Student: This site on a PemK/MazF family toxin from Enterococcus mixes greasy and aromatic side chains with charged and polar ones. How can a 69-residue minibinder cover the first kind without stranding the second?

The target is: MMMNKNDIFIGYLPFSNQLNTGKIRPVLLIAKENELVHVFKITSQYESKSKHIKKQYYQIQNWEEAGLKKKSWIDIGAAKTIDLNQLKIKKIGQLSINDQEHLALFIKAFYGAK

The starting binder is: DREEFRKAILELYEEIAEALKNNKKNKPIYKKMVKVFKKLQKVAKEGGSSKEFMKLVKKFDKLIAKVQN

Tutor: It begins by laying its first and third helices across the site, and each mutant makes a single change to the running best. The structures and effects we discuss all come from a prediction model, with no binding measurements behind them.

Student: True or false: the Asp61→Tyr mutant binds less tightly than the starting design.

Tutor: True, it is predicted to bind far less tightly. Asp61, on the binder's third helix, hydrogen-bonds to the target's His38 and rests against Ala79. With tyrosine, the model finds no reliable way to seat the binder. A large ring probably cannot stand in for a short carboxylate here.

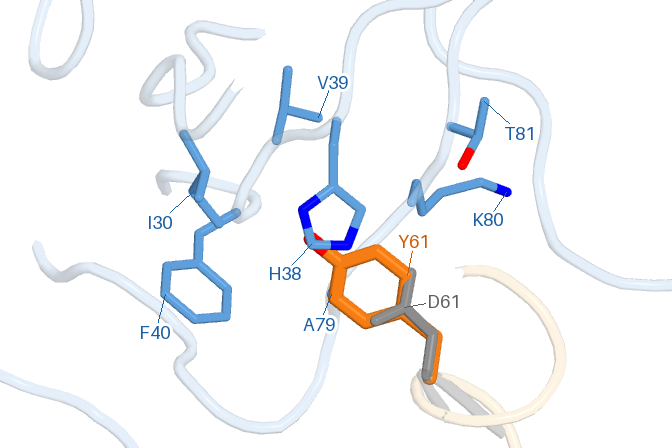
Asp61→Tyr laid onto the earlier pose near target His38 and Ala79, with the old side chain gray, the new one orange and target residues blue. In every panel, a dashed line is a polar contact in that particular model; only those that persist from model to model count as bonds in the text.

Student: Does the Ile64→Thr mutant bind less well than the running best?

Tutor: No, it is predicted to bind far better, and it becomes the running best. Ile64, further along the third helix, touches the target's Gly77 and Tyr111, while threonine keeps only Tyr111. Elsewhere, binder Phe5 gains target Asn4 and Leu29, and binder Ile9 reaches His38. Binder Tyr13 loses its hydrogen bond and packing with His38, and Asp61 leaves Ala79. The smaller side chain may let the helices settle differently, though this mixed exchange doesn't clearly explain the gain.

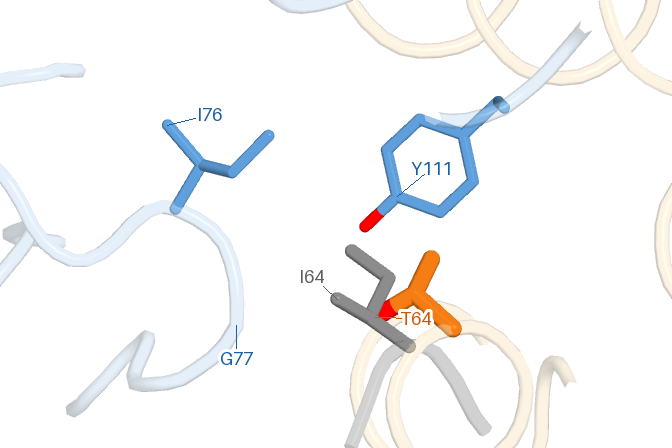
Ile64→Thr beside target Ile76, Gly77 and Tyr111.

Student: Does the binder bind better with Asn69→Leu?

Tutor: No, far worse, by prediction. Asn69, the binder's last residue, lies against the target's Phe110 and hydrogen-bonds to its backbone. Leucine touches both Phe110 and Tyr111, but its side chain cannot make that bond. The extra greasy contact seems a poor trade for a polar anchor.

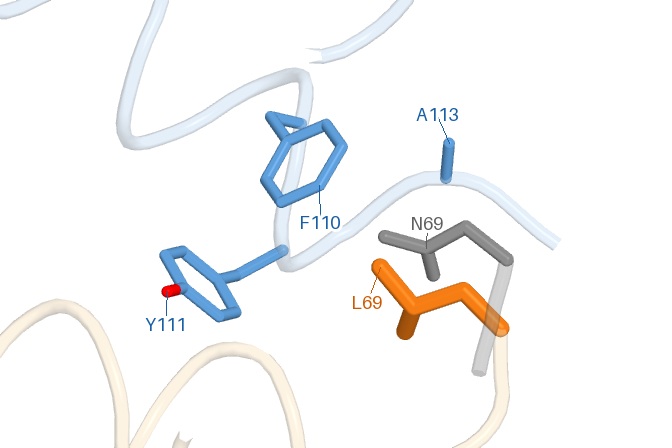
Asn69→Leu with target Phe110, Tyr111 and Ala113.

Student: True or false: Ser50→Tyr makes it a weaker binder.

Tutor: True, it is expected to become much weaker. Ser50, early in the binder's third helix, hydrogen-bonds to the target's Glu33 and Asn34. The mutant has no dependable placement. Tyrosine also has a hydroxyl, but holds it much farther from the backbone, so it probably overshoots those partners and crowds them.

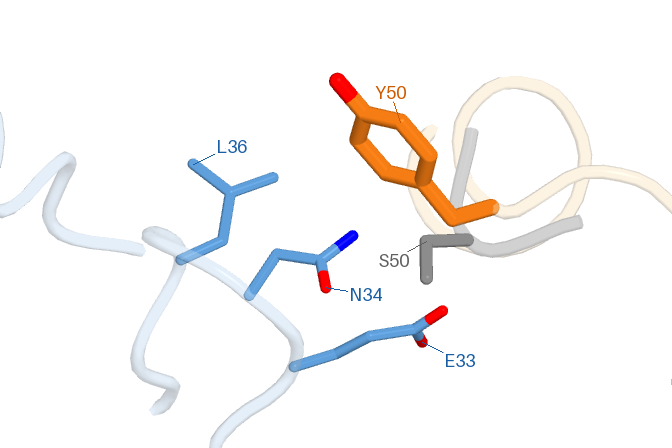
Ser50→Tyr near target Glu33, Asn34 and Leu36.

Student: How would binding shift if the binder took on Phe5→Trp?

Tutor: It would probably strengthen, and this change is carried forward. Phe5, on the binder's first helix, lies against the target's Asn4, Lys5, Leu29, Ala31 and Lys32. Tryptophan keeps them all and reaches Met3 too. Binder Ala8 loses touch with Lys5, and binder Ile16 with Ile107, but the broader ring plausibly makes up for that by covering more of the patch.

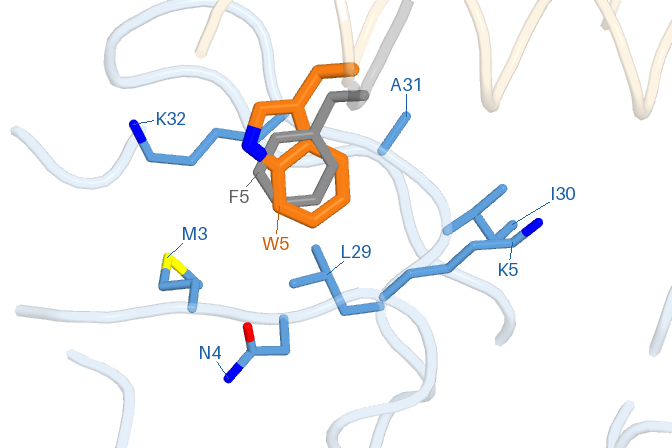
Phe5→Trp among target Met3, Asn4, Lys5, Leu29, Ala31 and Lys32.

Student: Say whether Ile16→Asp hurts or helps binding.

Tutor: It hurts badly in the prediction. Ile16, on the binder's first helix, sits against the target's Tyr111, and with aspartate no trustworthy complex emerges. The likely trouble is that a carboxylate must give up water to sit beside an aromatic ring, and gets little in return. Aspartate also favors helices less than isoleucine does.

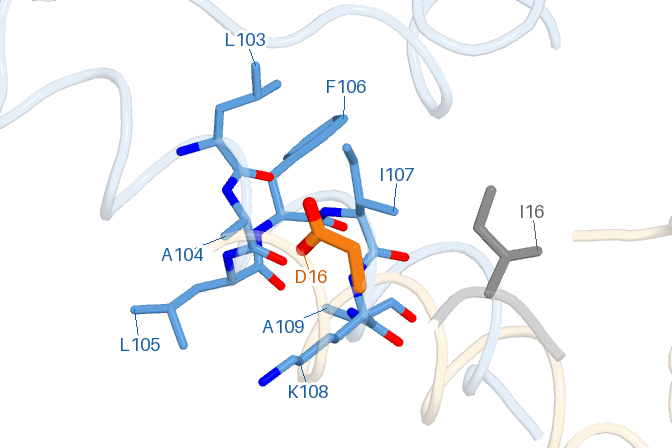
Ile16→Asp laid onto the earlier pose near target Ala104, Ile107 and Lys108.

Student: True or false: the Trp5→Tyr mutant binds less tightly than the running best.

Tutor: True, far less tightly, as computed. Tryptophan spans the target's Met3 to Lys5 along with Leu29, Ala31 and Lys32, whereas tyrosine leaves the binder's position uncertain. Ring size alone seems an unlikely cause, since phenylalanine holds this patch. Perhaps the hydroxyl lands where it has no partner.

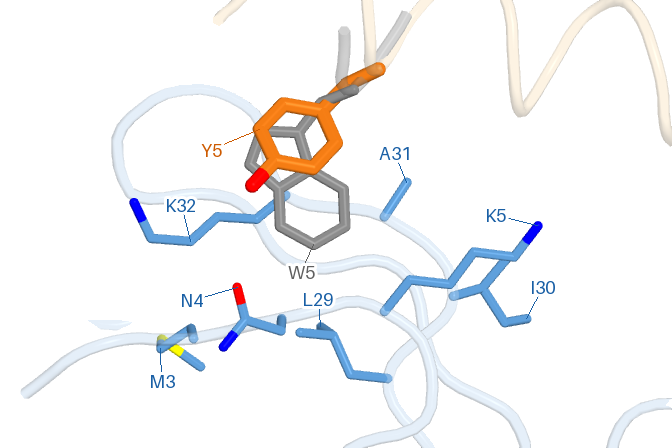
Trp5→Tyr with target Met3, Asn4, Lys5, Leu29, Ala31 and Lys32.

Student: Does the Ala19→Trp mutant bind less well than the running best?

Tutor: Yes, far less well, according to the model. Ala19, late in the binder's first helix, nestles against the target's Lys108 and Tyr111. With tryptophan, no convincing arrangement is found. When a methyl group already touches the target, there is probably little room for a double ring.

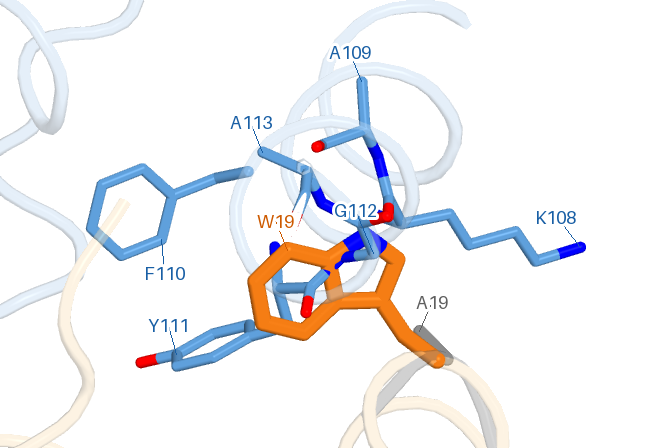
Ala19→Trp laid onto the earlier pose beside target Lys108, Tyr111 and Gly112.

Student: Does the binder bind better with Asn69→Gln?

Tutor: No, the prediction is about the same, so asparagine stays. Glutamine keeps the hydrogen bond to the target's Phe110 backbone and still lies against that residue, though it lets go of Ala113. Binder Ala8 regains target Lys5, while binder Met54 and Lys58 slip off Thr81. Set beside leucine, this suggests that the amide matters more than its exact reach.

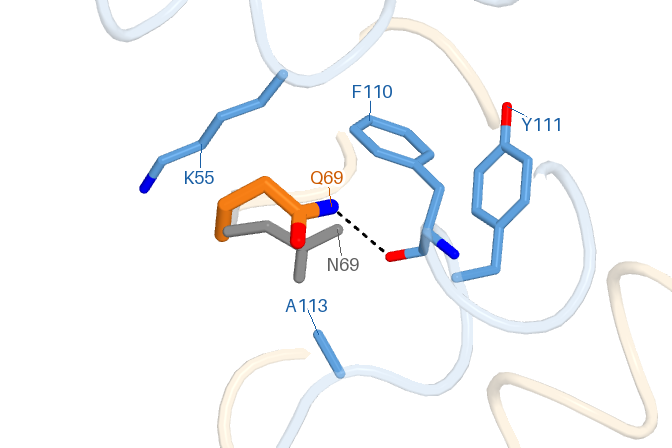
Asn69→Gln with target Lys55, Phe110, Tyr111 and Ala113.

Student: True or false: Trp5→Gly makes it a weaker binder.

Tutor: True, it is modelled as much weaker. Glycine merely grazes the target's Ala31 and Lys32, abandoning the rest of the patch that tryptophan covers. Binder Ile9 also loses His38, and Met54 loses Glu33. New contacts from binder Arg6, Leu12 and Tyr13 apparently cannot replace the ring, and glycine may loosen the helix as well.

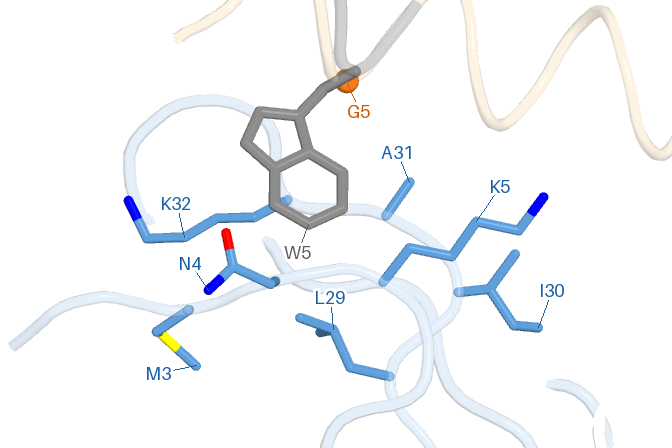
Trp5→Gly near target Met3, Leu29, Ala31 and Lys32.

Student: How would binding shift with Leu20→Phe?

Tutor: It would likely weaken a great deal. Leu20, near the end of the binder's first helix, leans on the target's Tyr111. So does phenylalanine, and binder Ile16 even regains Ile107, so the contacts don't account for the drop. A rigid, flat ring may simply fit less comfortably than leucine.

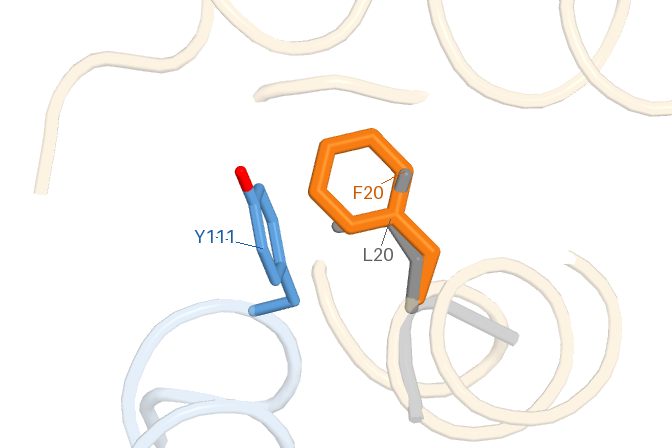
Leu20→Phe beside target Tyr111.

Student: Say whether Asn22→Thr hurts or helps.

Tutor: It is predicted to help, and this mutant becomes the running best. The position closes the binder's first helix, at the rim of the interface. Asparagine only brushes the target's Lys114, and threonine only brushes Gly112. Such faint contacts leave the gain unexplained.

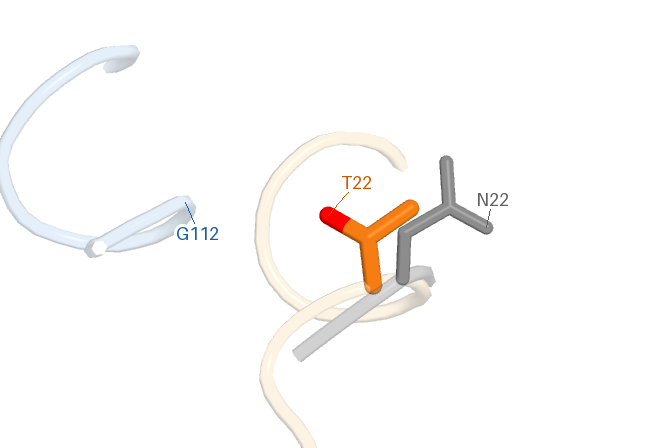
Asn22→Thr near target Gly112.

Student: True or false: the Leu20→Gln mutant binds less tightly than the running best.

Tutor: True, the expected binding is far looser. Replacing the leucine that leans on the target's Tyr111 leaves the model unsure where the binder sits. Glutamine is similar in size but polar, while phenylalanine is greasy but differently shaped. Together they suggest that this spot needs both leucine's nonpolar character and its shape.

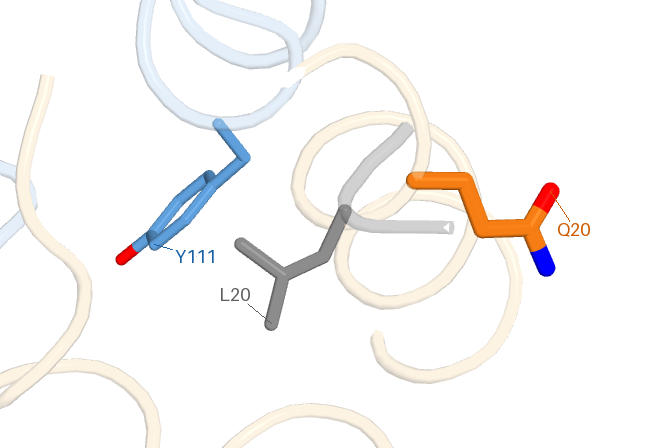
Leu20→Gln laid onto the earlier pose beside target Tyr111.

Student: Does the Lys58→Arg mutant bind less well than the running best?

Tutor: No, just about as well in the prediction, and lysine is kept. Lys58, on the binder's third helix, rests on the target's Thr81. Arginine gives that up and just skims Leu36, while binder Val57 loses His38. Both side chains are long and positive, and the Thr81 contact seems to contribute little.

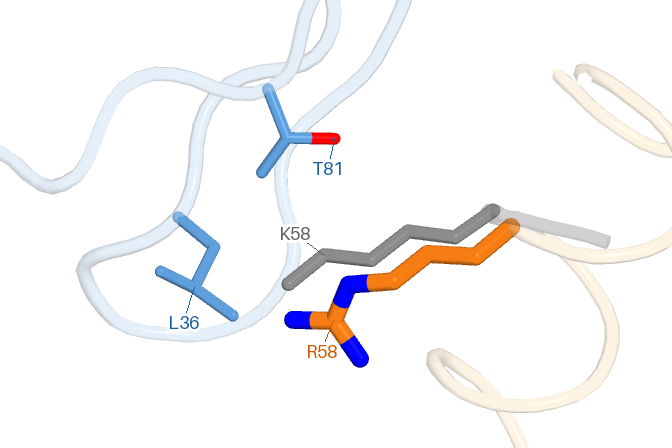
Lys58→Arg with target Leu36 and Thr81.

Student: Does the binder bind better with Leu12→Ile?

Tutor: No, it is predicted to bind worse. In the running best, Leu12 reaches from the middle of the first helix to the target's Ile107. Isoleucine makes only glancing contact with Lys5 and Ile30, although binder Ile16 picks up Ile107. The two are isomers, but isoleucine branches nearer the backbone and probably fills this space less well.

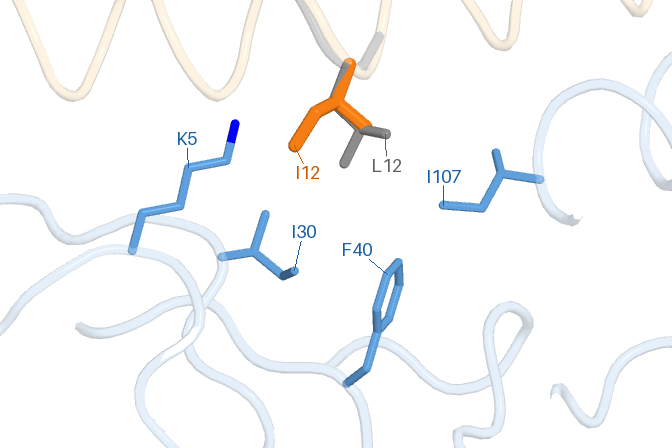
Leu12→Ile among target Lys5, Ile30, Phe40 and Ile107.

Student: True or false: Arg2→Glu makes it a weaker binder.

Tutor: True, the computed binding is much weaker. Arg2, at the start of the binder's first helix, lies against the target's Glu33, which also forms a salt bridge with binder Arg6. Glutamate still touches Glu33, but now brings negative charge close to negative charge. Repulsion is the natural reading.

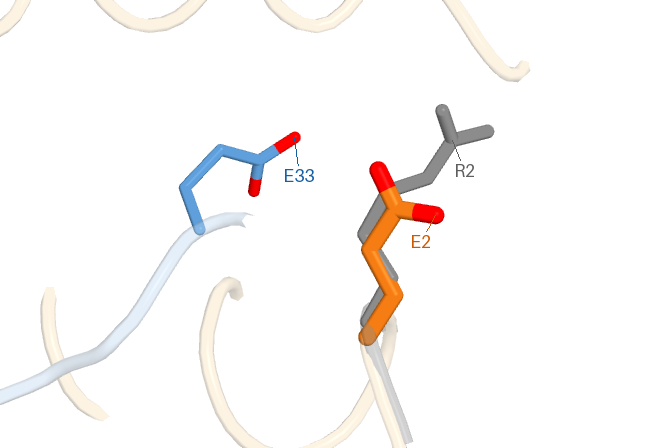
Arg2→Glu beside target Glu33.

Student: How would binding shift if the binder took on Leu12→Lys?

Tutor: It would likely weaken sharply. Lysine trades leucine's contact with the target's Ile107 for Ile30. Binder Ala8 gains Lys5 and Ile16 gains Ile107, but binder Tyr13 loses its hydrogen bond to His38, which the running best has recovered by now. A charge in these greasy surroundings is probably costlier than isoleucine's mismatch of shape.

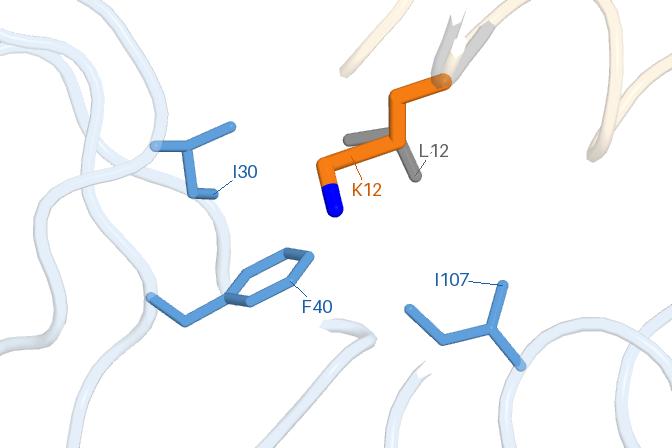
Leu12→Lys among target Ile30, Phe40 and Ile107.

Student: Which design comes out best overall?

Tutor: The one carrying Ile64→Thr, Phe5→Trp and Asn22→Thr. It is predicted to bind far better than the start, with a confidently modelled interface.

Its sequence is: DREEWRKAILELYEEIAEALKTNKKNKPIYKKMVKVFKKLQKVAKEGGSSKEFMKLVKKFDKLTAKVQN

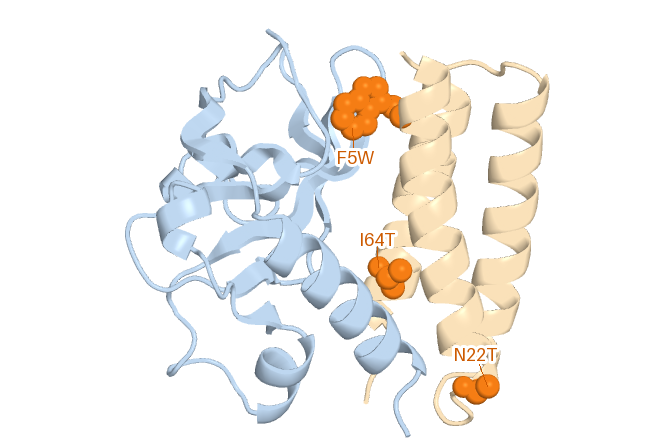
The whole final complex, with the target pale blue, the binder pale orange and the side chains changed by Phe5→Trp, Asn22→Thr and Ile64→Thr as orange spheres.

Student: So what does this target want from a binder?

Tutor: The predictions favor a broad ring at binder position 5, tryptophan above phenylalanine, over the target's Met3 to Lys5, Leu29, Ala31 and Lys32. They favor leucine at 12 against Ile107, and a close nonpolar fit around Tyr111 from Ile16, Ala19 and Leu20. Threonine is preferred at 64 and 22, for less clear reasons.

Among the polar contacts, they favor Arg2 by the target's Glu33, a small hydrogen-bonding Ser50 by Glu33 and Asn34, Asp61 at His38, and an amide at 69 for the Phe110 backbone. Position 58 accepts lysine or arginine.

They disfavor bulky rings at 19, 20, 50 and 61, tyrosine or glycine at 5, isoleucine at 12, and leucine at 69. They also argue against charged or polar groups at 12, 16 and 20, and against a negative charge facing Glu33.